The target is a winged helix-turn-helix transcriptional regulator from Actinomadura.

Target sequence: MAQINLDGARPLYLQVADDLEAQIADGTIPRGGRVPSATQICDTYDVSRRTANEALRVLRDKGLVHGVVGRGTFVVEQDD

Starting nanobody, numbered sequentially along the chain: QVQLQESGGGLVQAGGSLRLSCAASGTLHNVKSMGWYRQAPGKERELVASIKISGRTDYADSVKGRFTISRDNAKNTVYLQMNSLKPEDTAVYYCAVERASSPFSSDTYTYWGQGTQVTVSS

Here is the predicted structure of the unmutated complex.
């Protein structure tokens, strides 16, 4: 299905966060898997490092991802 | 699997204007750019204009100042406003979407629309 941006005036970092969240939800970025680094986000979306970091912060604030010291950012696993 | 539908082509007199639209649907994760290419008979397909998700644009020298690319992310639609059209602008115009193959890769795929004819008479 197409990803639809909610608003053309939506801040760029939220647009990036929305796209990453959709990829977590549909399994493109698997649970427990690595989230793209800020550098990879910059390359993929042609955005500043600040924008990439803001997008990652949004995902952390939503509880979708967490940092692992020395290893990067990962999608939260959901234990059964 | 990206589907692209162009519209807005046609016949116009030199000096006139046209606005092309391209609606994108399907898997639109990791889109790097959307844009327009054109191909005149007997010529190679060439970039006309592109726009990145950031809003950064790029134009062929031959259209700078006359053409404007824009997008409406809410509708996944990209537009090409073509002003001061010249007979040499006559071509089939193709919408293109460049998408990364995964969230971790710099490799990209380009998806193409069917094309829309623009004919500029003298």

Every structure and outcome here is a prediction, with no binding experiment behind it.

Design 1. What does Ser105→Arg, in the binder's CDR3 loop, do to the starting design?

Result: It scores about level with the start, which remains the incumbent. Ser105 only grazes target Thr44. Arg105 hydrogen-bonds to that residue, and binder Pro103 gains contact with target Pro36. The new bond uses the arginine's backbone, which suggests that its long, charged side chain adds little here.

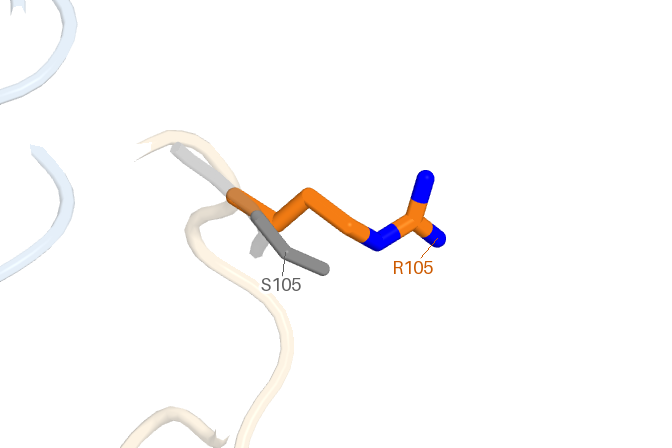
Ser105→Arg, with the old side chain gray and the new one orange; target residues, blue in close-ups, are too distant to appear here. Throughout, dashed lines are the polar contacts of just the one model drawn; the discussion ignores those that don't recur across predictions.

Design 2. How does His29→Arg, in CDR1, compare with the incumbent?

Result: It scores far below. His29 rests against Ala22 and Gln23 on a target helix and hydrogen-bonds to target Asp26. With arginine, the binder can no longer be placed reliably. Although a positive charge might seem suited to aspartate, the site probably favors the reach and shape of the compact histidine ring.

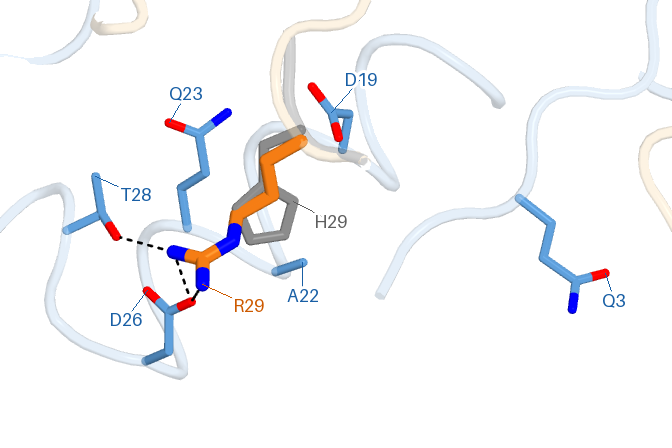
His29→Arg beside target Asp19, Ala22, Gln23 and Asp26.

Design 3. What happens with His29→Pro at the same position?

Result: The predicted loss is large, and no dependable complex emerges. Proline has no side-chain donor for target Asp26, and it restricts the backbone. Either the missing bond or a reshaped CDR1 could be responsible.

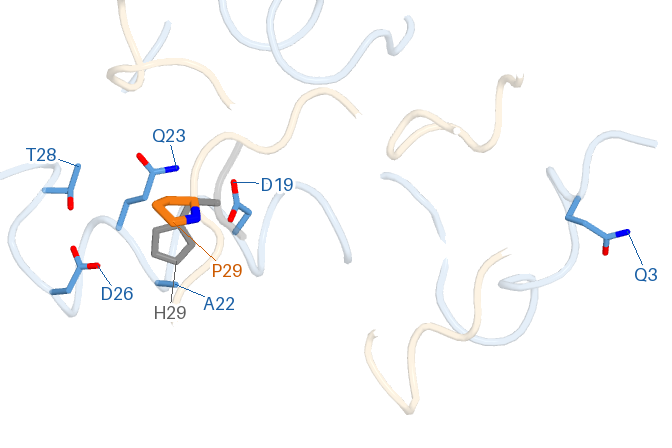
His29→Pro with target Ala22, Gln23, Asp26 and Thr28.

Design 4. How does Lys52→His, in CDR2, fare?

Result: The substitution is computed to be unfavorable. Lys52 lies against target Asp46, putting a flexible, positive side chain beside an acidic loop residue. Histidine is shorter and mostly neutral, so it may suit that neighbor less well, though the variant's position is too uncertain to show this.

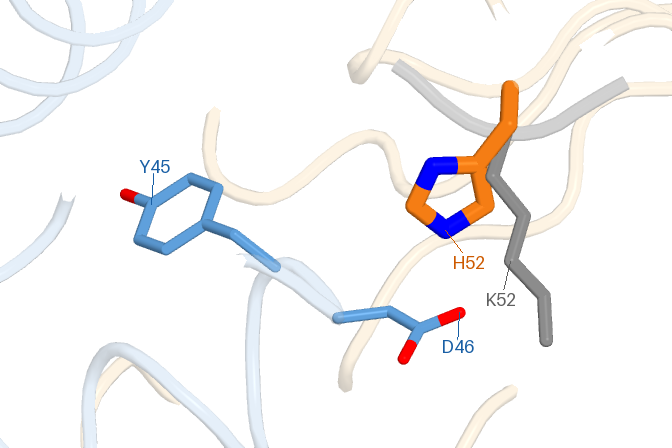
Lys52→His next to target Tyr45 and Asp46.

Design 5. What follows from combining Leu28→Trp in CDR1, Lys52→Arg in CDR2 and Pro103→Leu in CDR3?

Result: This design scores below the incumbent. Beforehand, Leu28 brushes target Asp19, Lys52 meets target Asp46, and Pro103 sits against target Thr28 and Ile29. Arginine preserves the charge, while tryptophan adds bulk and leucine frees a constrained backbone. The variant has no reliable placement, and the loss cannot be assigned to any one substitution.

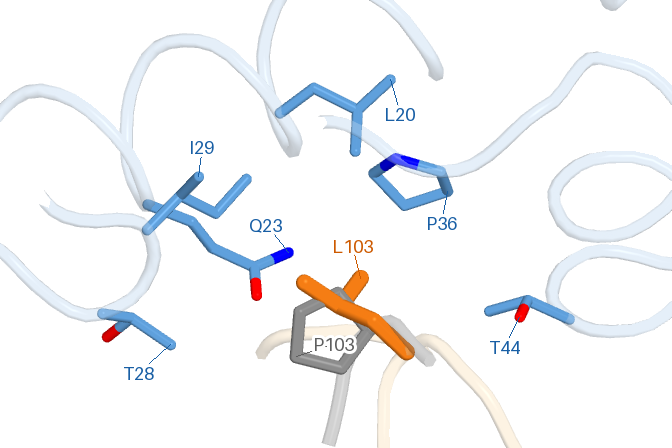
Pro103→Leu among target Gln23, Thr28, Ile29 and Pro36.

Design 6. What is the effect of Ser54→Tyr in CDR2?

Result: It is computed to be strongly unfavorable. Ser54 makes only glancing contact with target Leu12, Tyr45 and Asp46, and the tyrosine variant yields no trustworthy complex. Light contact need not mean spare room: an aromatic ring may be too large for a spot that accommodates serine.

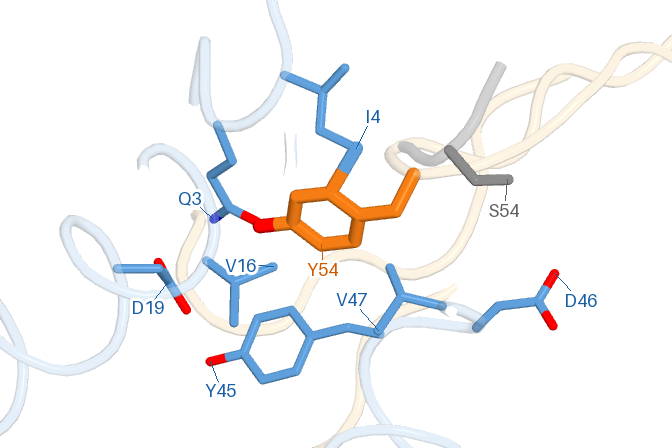
Ser54→Tyr near target Val16, Tyr45, Asp46 and Val47.

Design 7. How does the neighboring CDR2 substitution Ile53→Phe fare?

Result: It brings a large predicted gain and becomes the incumbent. Ile53 contacts only target Tyr45. Phe53 keeps that contact and also reaches Leu12, Gln15 and Val16 on a target helix. The broad, nonpolar ring appears to fill a largely hydrophobic patch that isoleucine leaves partly uncovered.

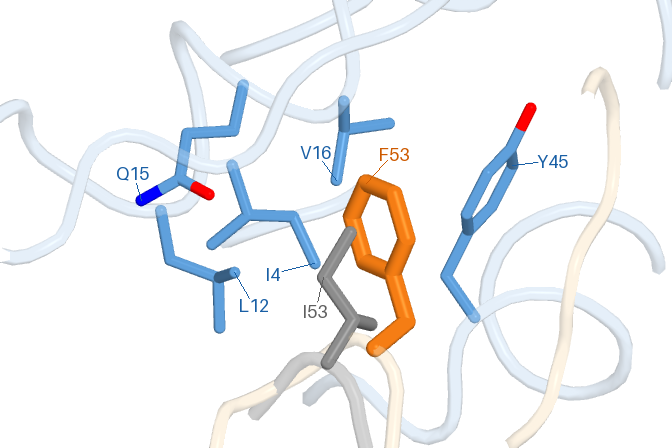
Ile53→Phe with target Leu12, Gln15, Val16 and Tyr45.

Design 8. What does Phe53→Leu do to this incumbent?

Result: It scores below, so Phe53 stays. Leu53 still touches target Leu12 and Tyr45 but loses Gln15 and Val16, and the binder shifts. Since leucine and isoleucine are both hydrophobic, the advantage of phenylalanine probably lies in its size and flat shape.

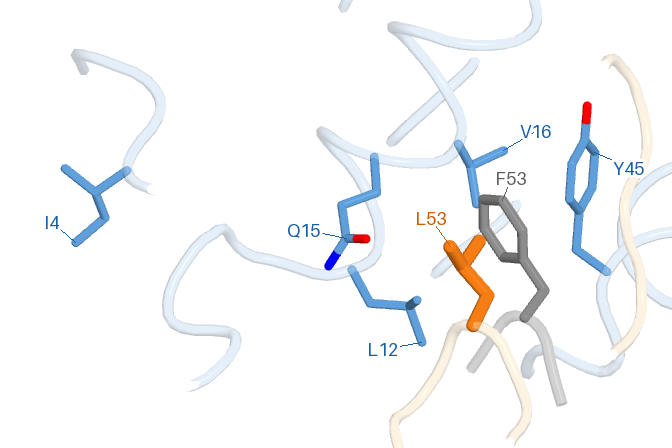
Phe53→Leu beside target Leu12, Gln15, Val16 and Tyr45.

Design 9. What happens with Ala100→Ile in CDR3?

Result: The substitution is computed to be favorable and is carried forward. Ala100 scarcely reaches target Thr44, whereas Ile100 packs against it, and the binder repositions. Binder Lys32 trades a hydrogen bond to the backbone of target Asp43 for a salt bridge with that residue. Binder Ser54 gains hydrogen bonds to the backbones of target Tyr45 and Asp46. Meanwhile, binder Asn30 and Phe104 stop packing against target Thr44 and Gln40, respectively. The gain may owe as much to this rearrangement as to the isoleucine's own contact.

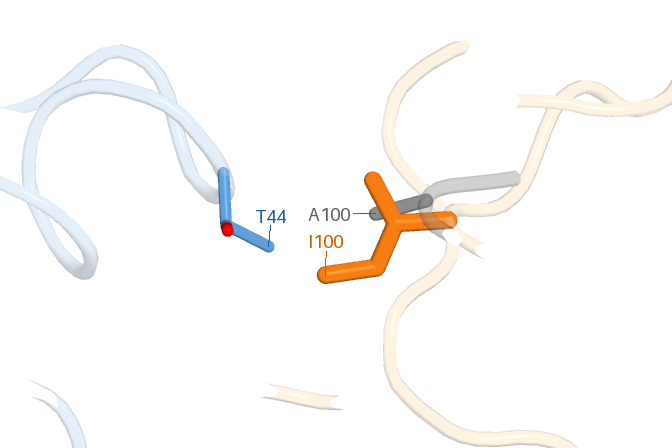
Ala100→Ile next to target Thr44.

Design 10. How do Ile51→Ala and Phe53→Asp in CDR2 fare together with Phe104→Ile in CDR3?

Result: They score far below the incumbent, with no credible placement on the target. Ile51 has no persistent target contact. Aspartate puts a charge where Phe53 covers the patch around target Leu12 and Val16, and isoleucine replaces the ring lying along target Arg34, Val35 and Pro36. Losing either aromatic contact could be costly, but their effects are not separated.

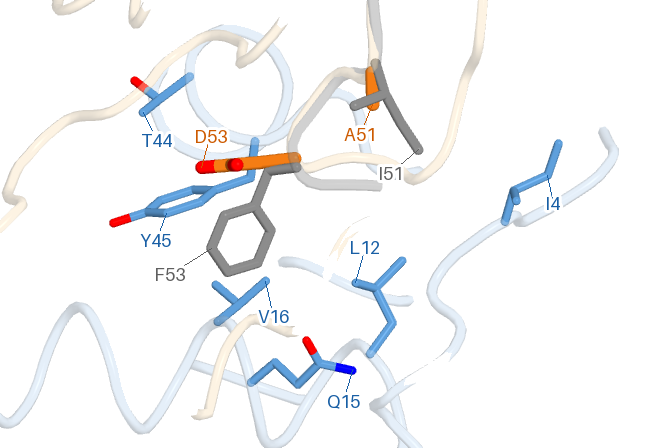
Phe53→Asp and Ile51→Ala laid onto the earlier design's pose, with target Leu12, Val16, Thr44 and Tyr45.

Design 11. What comes of Lys32→Ala in CDR1, Gly55→Thr in CDR2 and Pro103→Leu in CDR3?

Result: A large predicted loss follows. Ala32 gives up the salt bridge to target Asp43 and only skims Thr44, although binder Asn30 regains contact with that threonine. Leu103 keeps target Ile29 and Pro36 but loses Thr28. Position 55 makes no lasting target contact before or after. The missing charge pair is a plausible cause, as is altered loop shape from replacing glycine and proline.

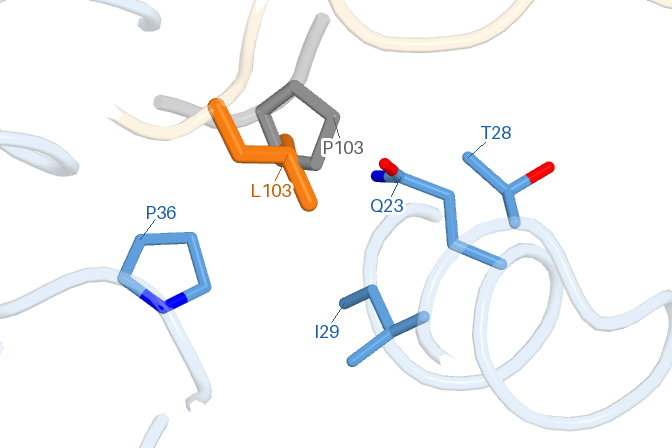
Pro103→Leu with target Gln23, Thr28, Ile29 and Pro36.

Design 12. How does Tyr109→Glu, in CDR3, compare with the incumbent?

Result: It scores below. Neither side chain makes steady contact with the target, so the contacts do not explain the loss. The tyrosine might help support the binder's own loop.

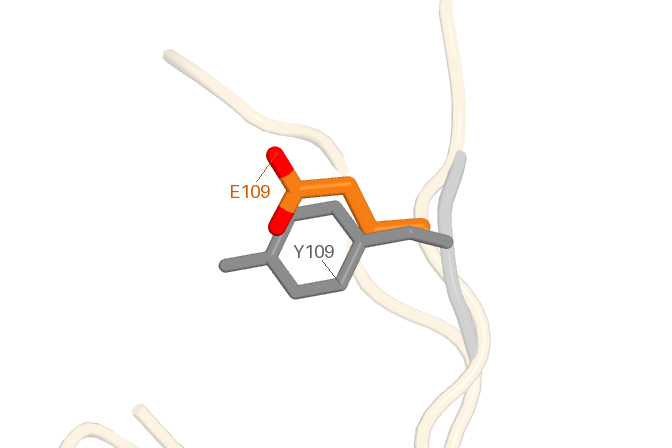
Tyr109→Glu, with no target residue near enough to be drawn.

Design 13. What do Phe53→Asn and Thr57→Gln in CDR2 do alongside Ser106→Gly in CDR3?

Result: The combination is computed to be strongly unfavorable, and its binding position is unresolved. In the incumbent, Thr57 has no stable target contact and Ser106 just brushes target Asp43. Small, polar asparagine seems a poor replacement for Phe53 against target Leu12, Gln15, Val16 and Tyr45. That reading fits the earlier variants at position 53, though the other substitutions may contribute.

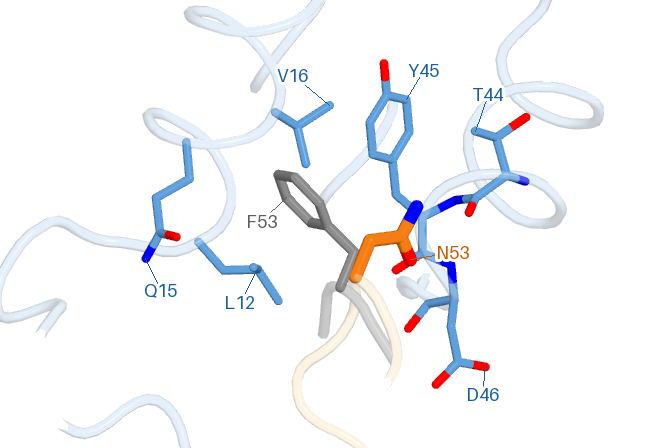
Phe53→Asn laid onto the earlier design's pose, with target Leu12, Gln15, Val16 and Tyr45.

Design 14. What is the effect of Ile100→His in CDR3?

Result: It is a predicted loss. His100 maintains packing against target Thr44 and adds a hydrogen bond to its backbone, and binder Asn30 also meets that threonine. However, binder Lys32 loses its salt bridge to target Asp43, and binder Ser54 loses its bonds to the backbones of target Tyr45 and Asp46. The local bond apparently fails to repay what is lost elsewhere.

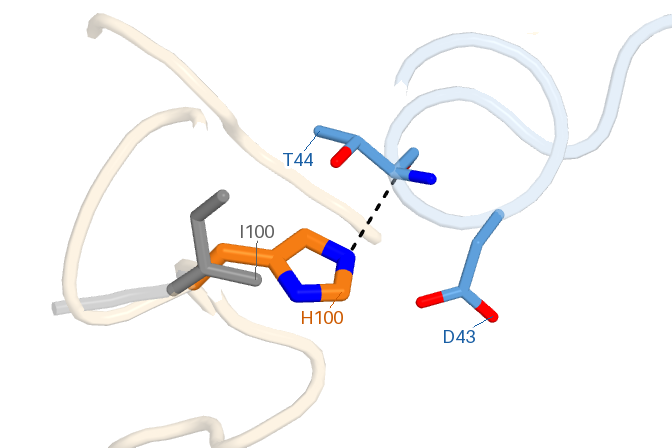
Ile100→His beside target Asp43 and Thr44.

Design 15. How does a design with His29→Arg in CDR1, Lys52→Phe in CDR2 and Glu98→Pro in CDR3 fare?

Result: It scores far below the incumbent, and no convincing complex is obtained. The substitutions remove the histidine that meets target Gln23 and Asp26 and the lysine beside target Asp46; Glu98 has no regular target partner. His29→Arg alone gives a large loss in Design 2 and may be sufficient here, but the others could add to it.

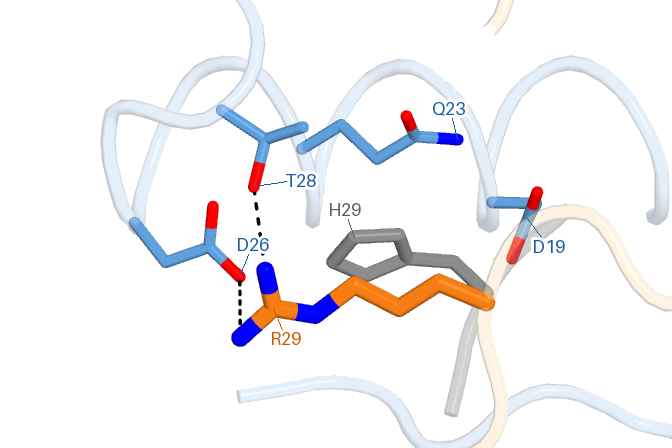
His29→Arg with target Asp19, Gln23, Asp26 and Thr28.

Design 16. What follows from Thr57→Ala in CDR2 with Ile100→Ala and Ser101→Ile in CDR3?

Result: This design scores above the incumbent and replaces it. Position 100 returns to a faint touch on target Thr44, while binder Asn30 regains its packing there. Positions 57 and 101 have no sustained target contact before or after, so the contacts offer little explanation. An effect on loop shape is possible, but no single substitution can be credited. The Lys32 salt bridge and Ser54 backbone contacts from Design 9 persist without Ile100.

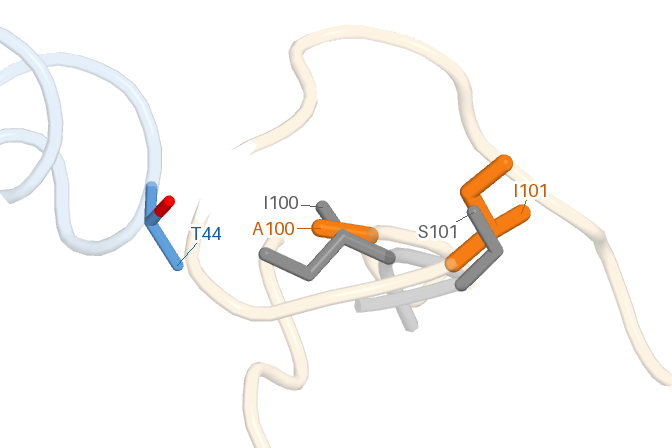
Ile100→Ala and Ser101→Ile near target Thr44.

Design 16 is the best overall and scores far above the start. It carries Ile53→Phe, Thr57→Ala and Ser101→Ile, with position 100 back at its original alanine.

Final sequence: QVQLQESGGGLVQAGGSLRLSCAASGTLHNVKSMGWYRQAPGKERELVASIKFSGRADYADSVKGRFTISRDNAKNTVYLQMNSLKPEDTAVYYCAVERAISPFSSDTYTYWGQGTQVTVSS

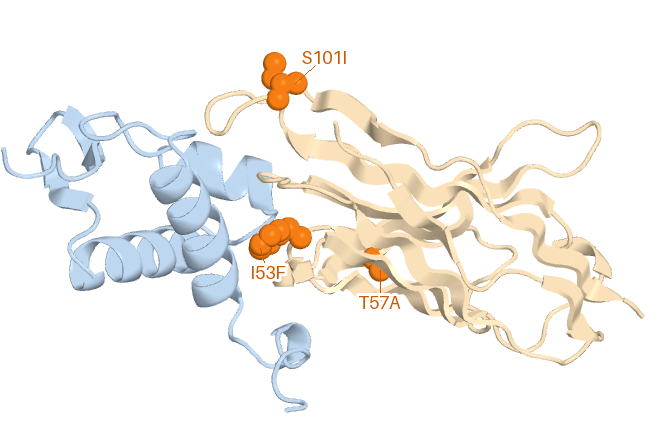
The whole final complex, with the target pale blue, the binder pale orange and the side chains that differ from the start as orange spheres.

Against this target, the predictions most clearly favor phenylalanine at binder position 53, covering target Leu12, Gln15, Val16 and Tyr45. They also favor His29 against target Ala22, Gln23 and Asp26. Beside it, the best model has binder Asn30 hydrogen-bonding to target Asp19, Gln23 and Tyr45.

The favored designs meet the target's acidic residues with positive side chains: Lys32 at target Asp43, and Lys52 and Arg56 at target Asp46. Small, polar Ser54 bonds to the nearby target backbone. In CDR3, Pro103 covers target Thr28 and Ile29, and Phe104 lies along target Arg34 to Pro36, although neither is varied alone. Position 100 accommodates alanine or isoleucine, depending on the accompanying substitutions.

The predictions argue against smaller aliphatic residues at binder position 53, and probably polar ones too. They also disfavor arginine or proline at 29, histidine at 52 or 100, tyrosine at 54 and glutamate at 109.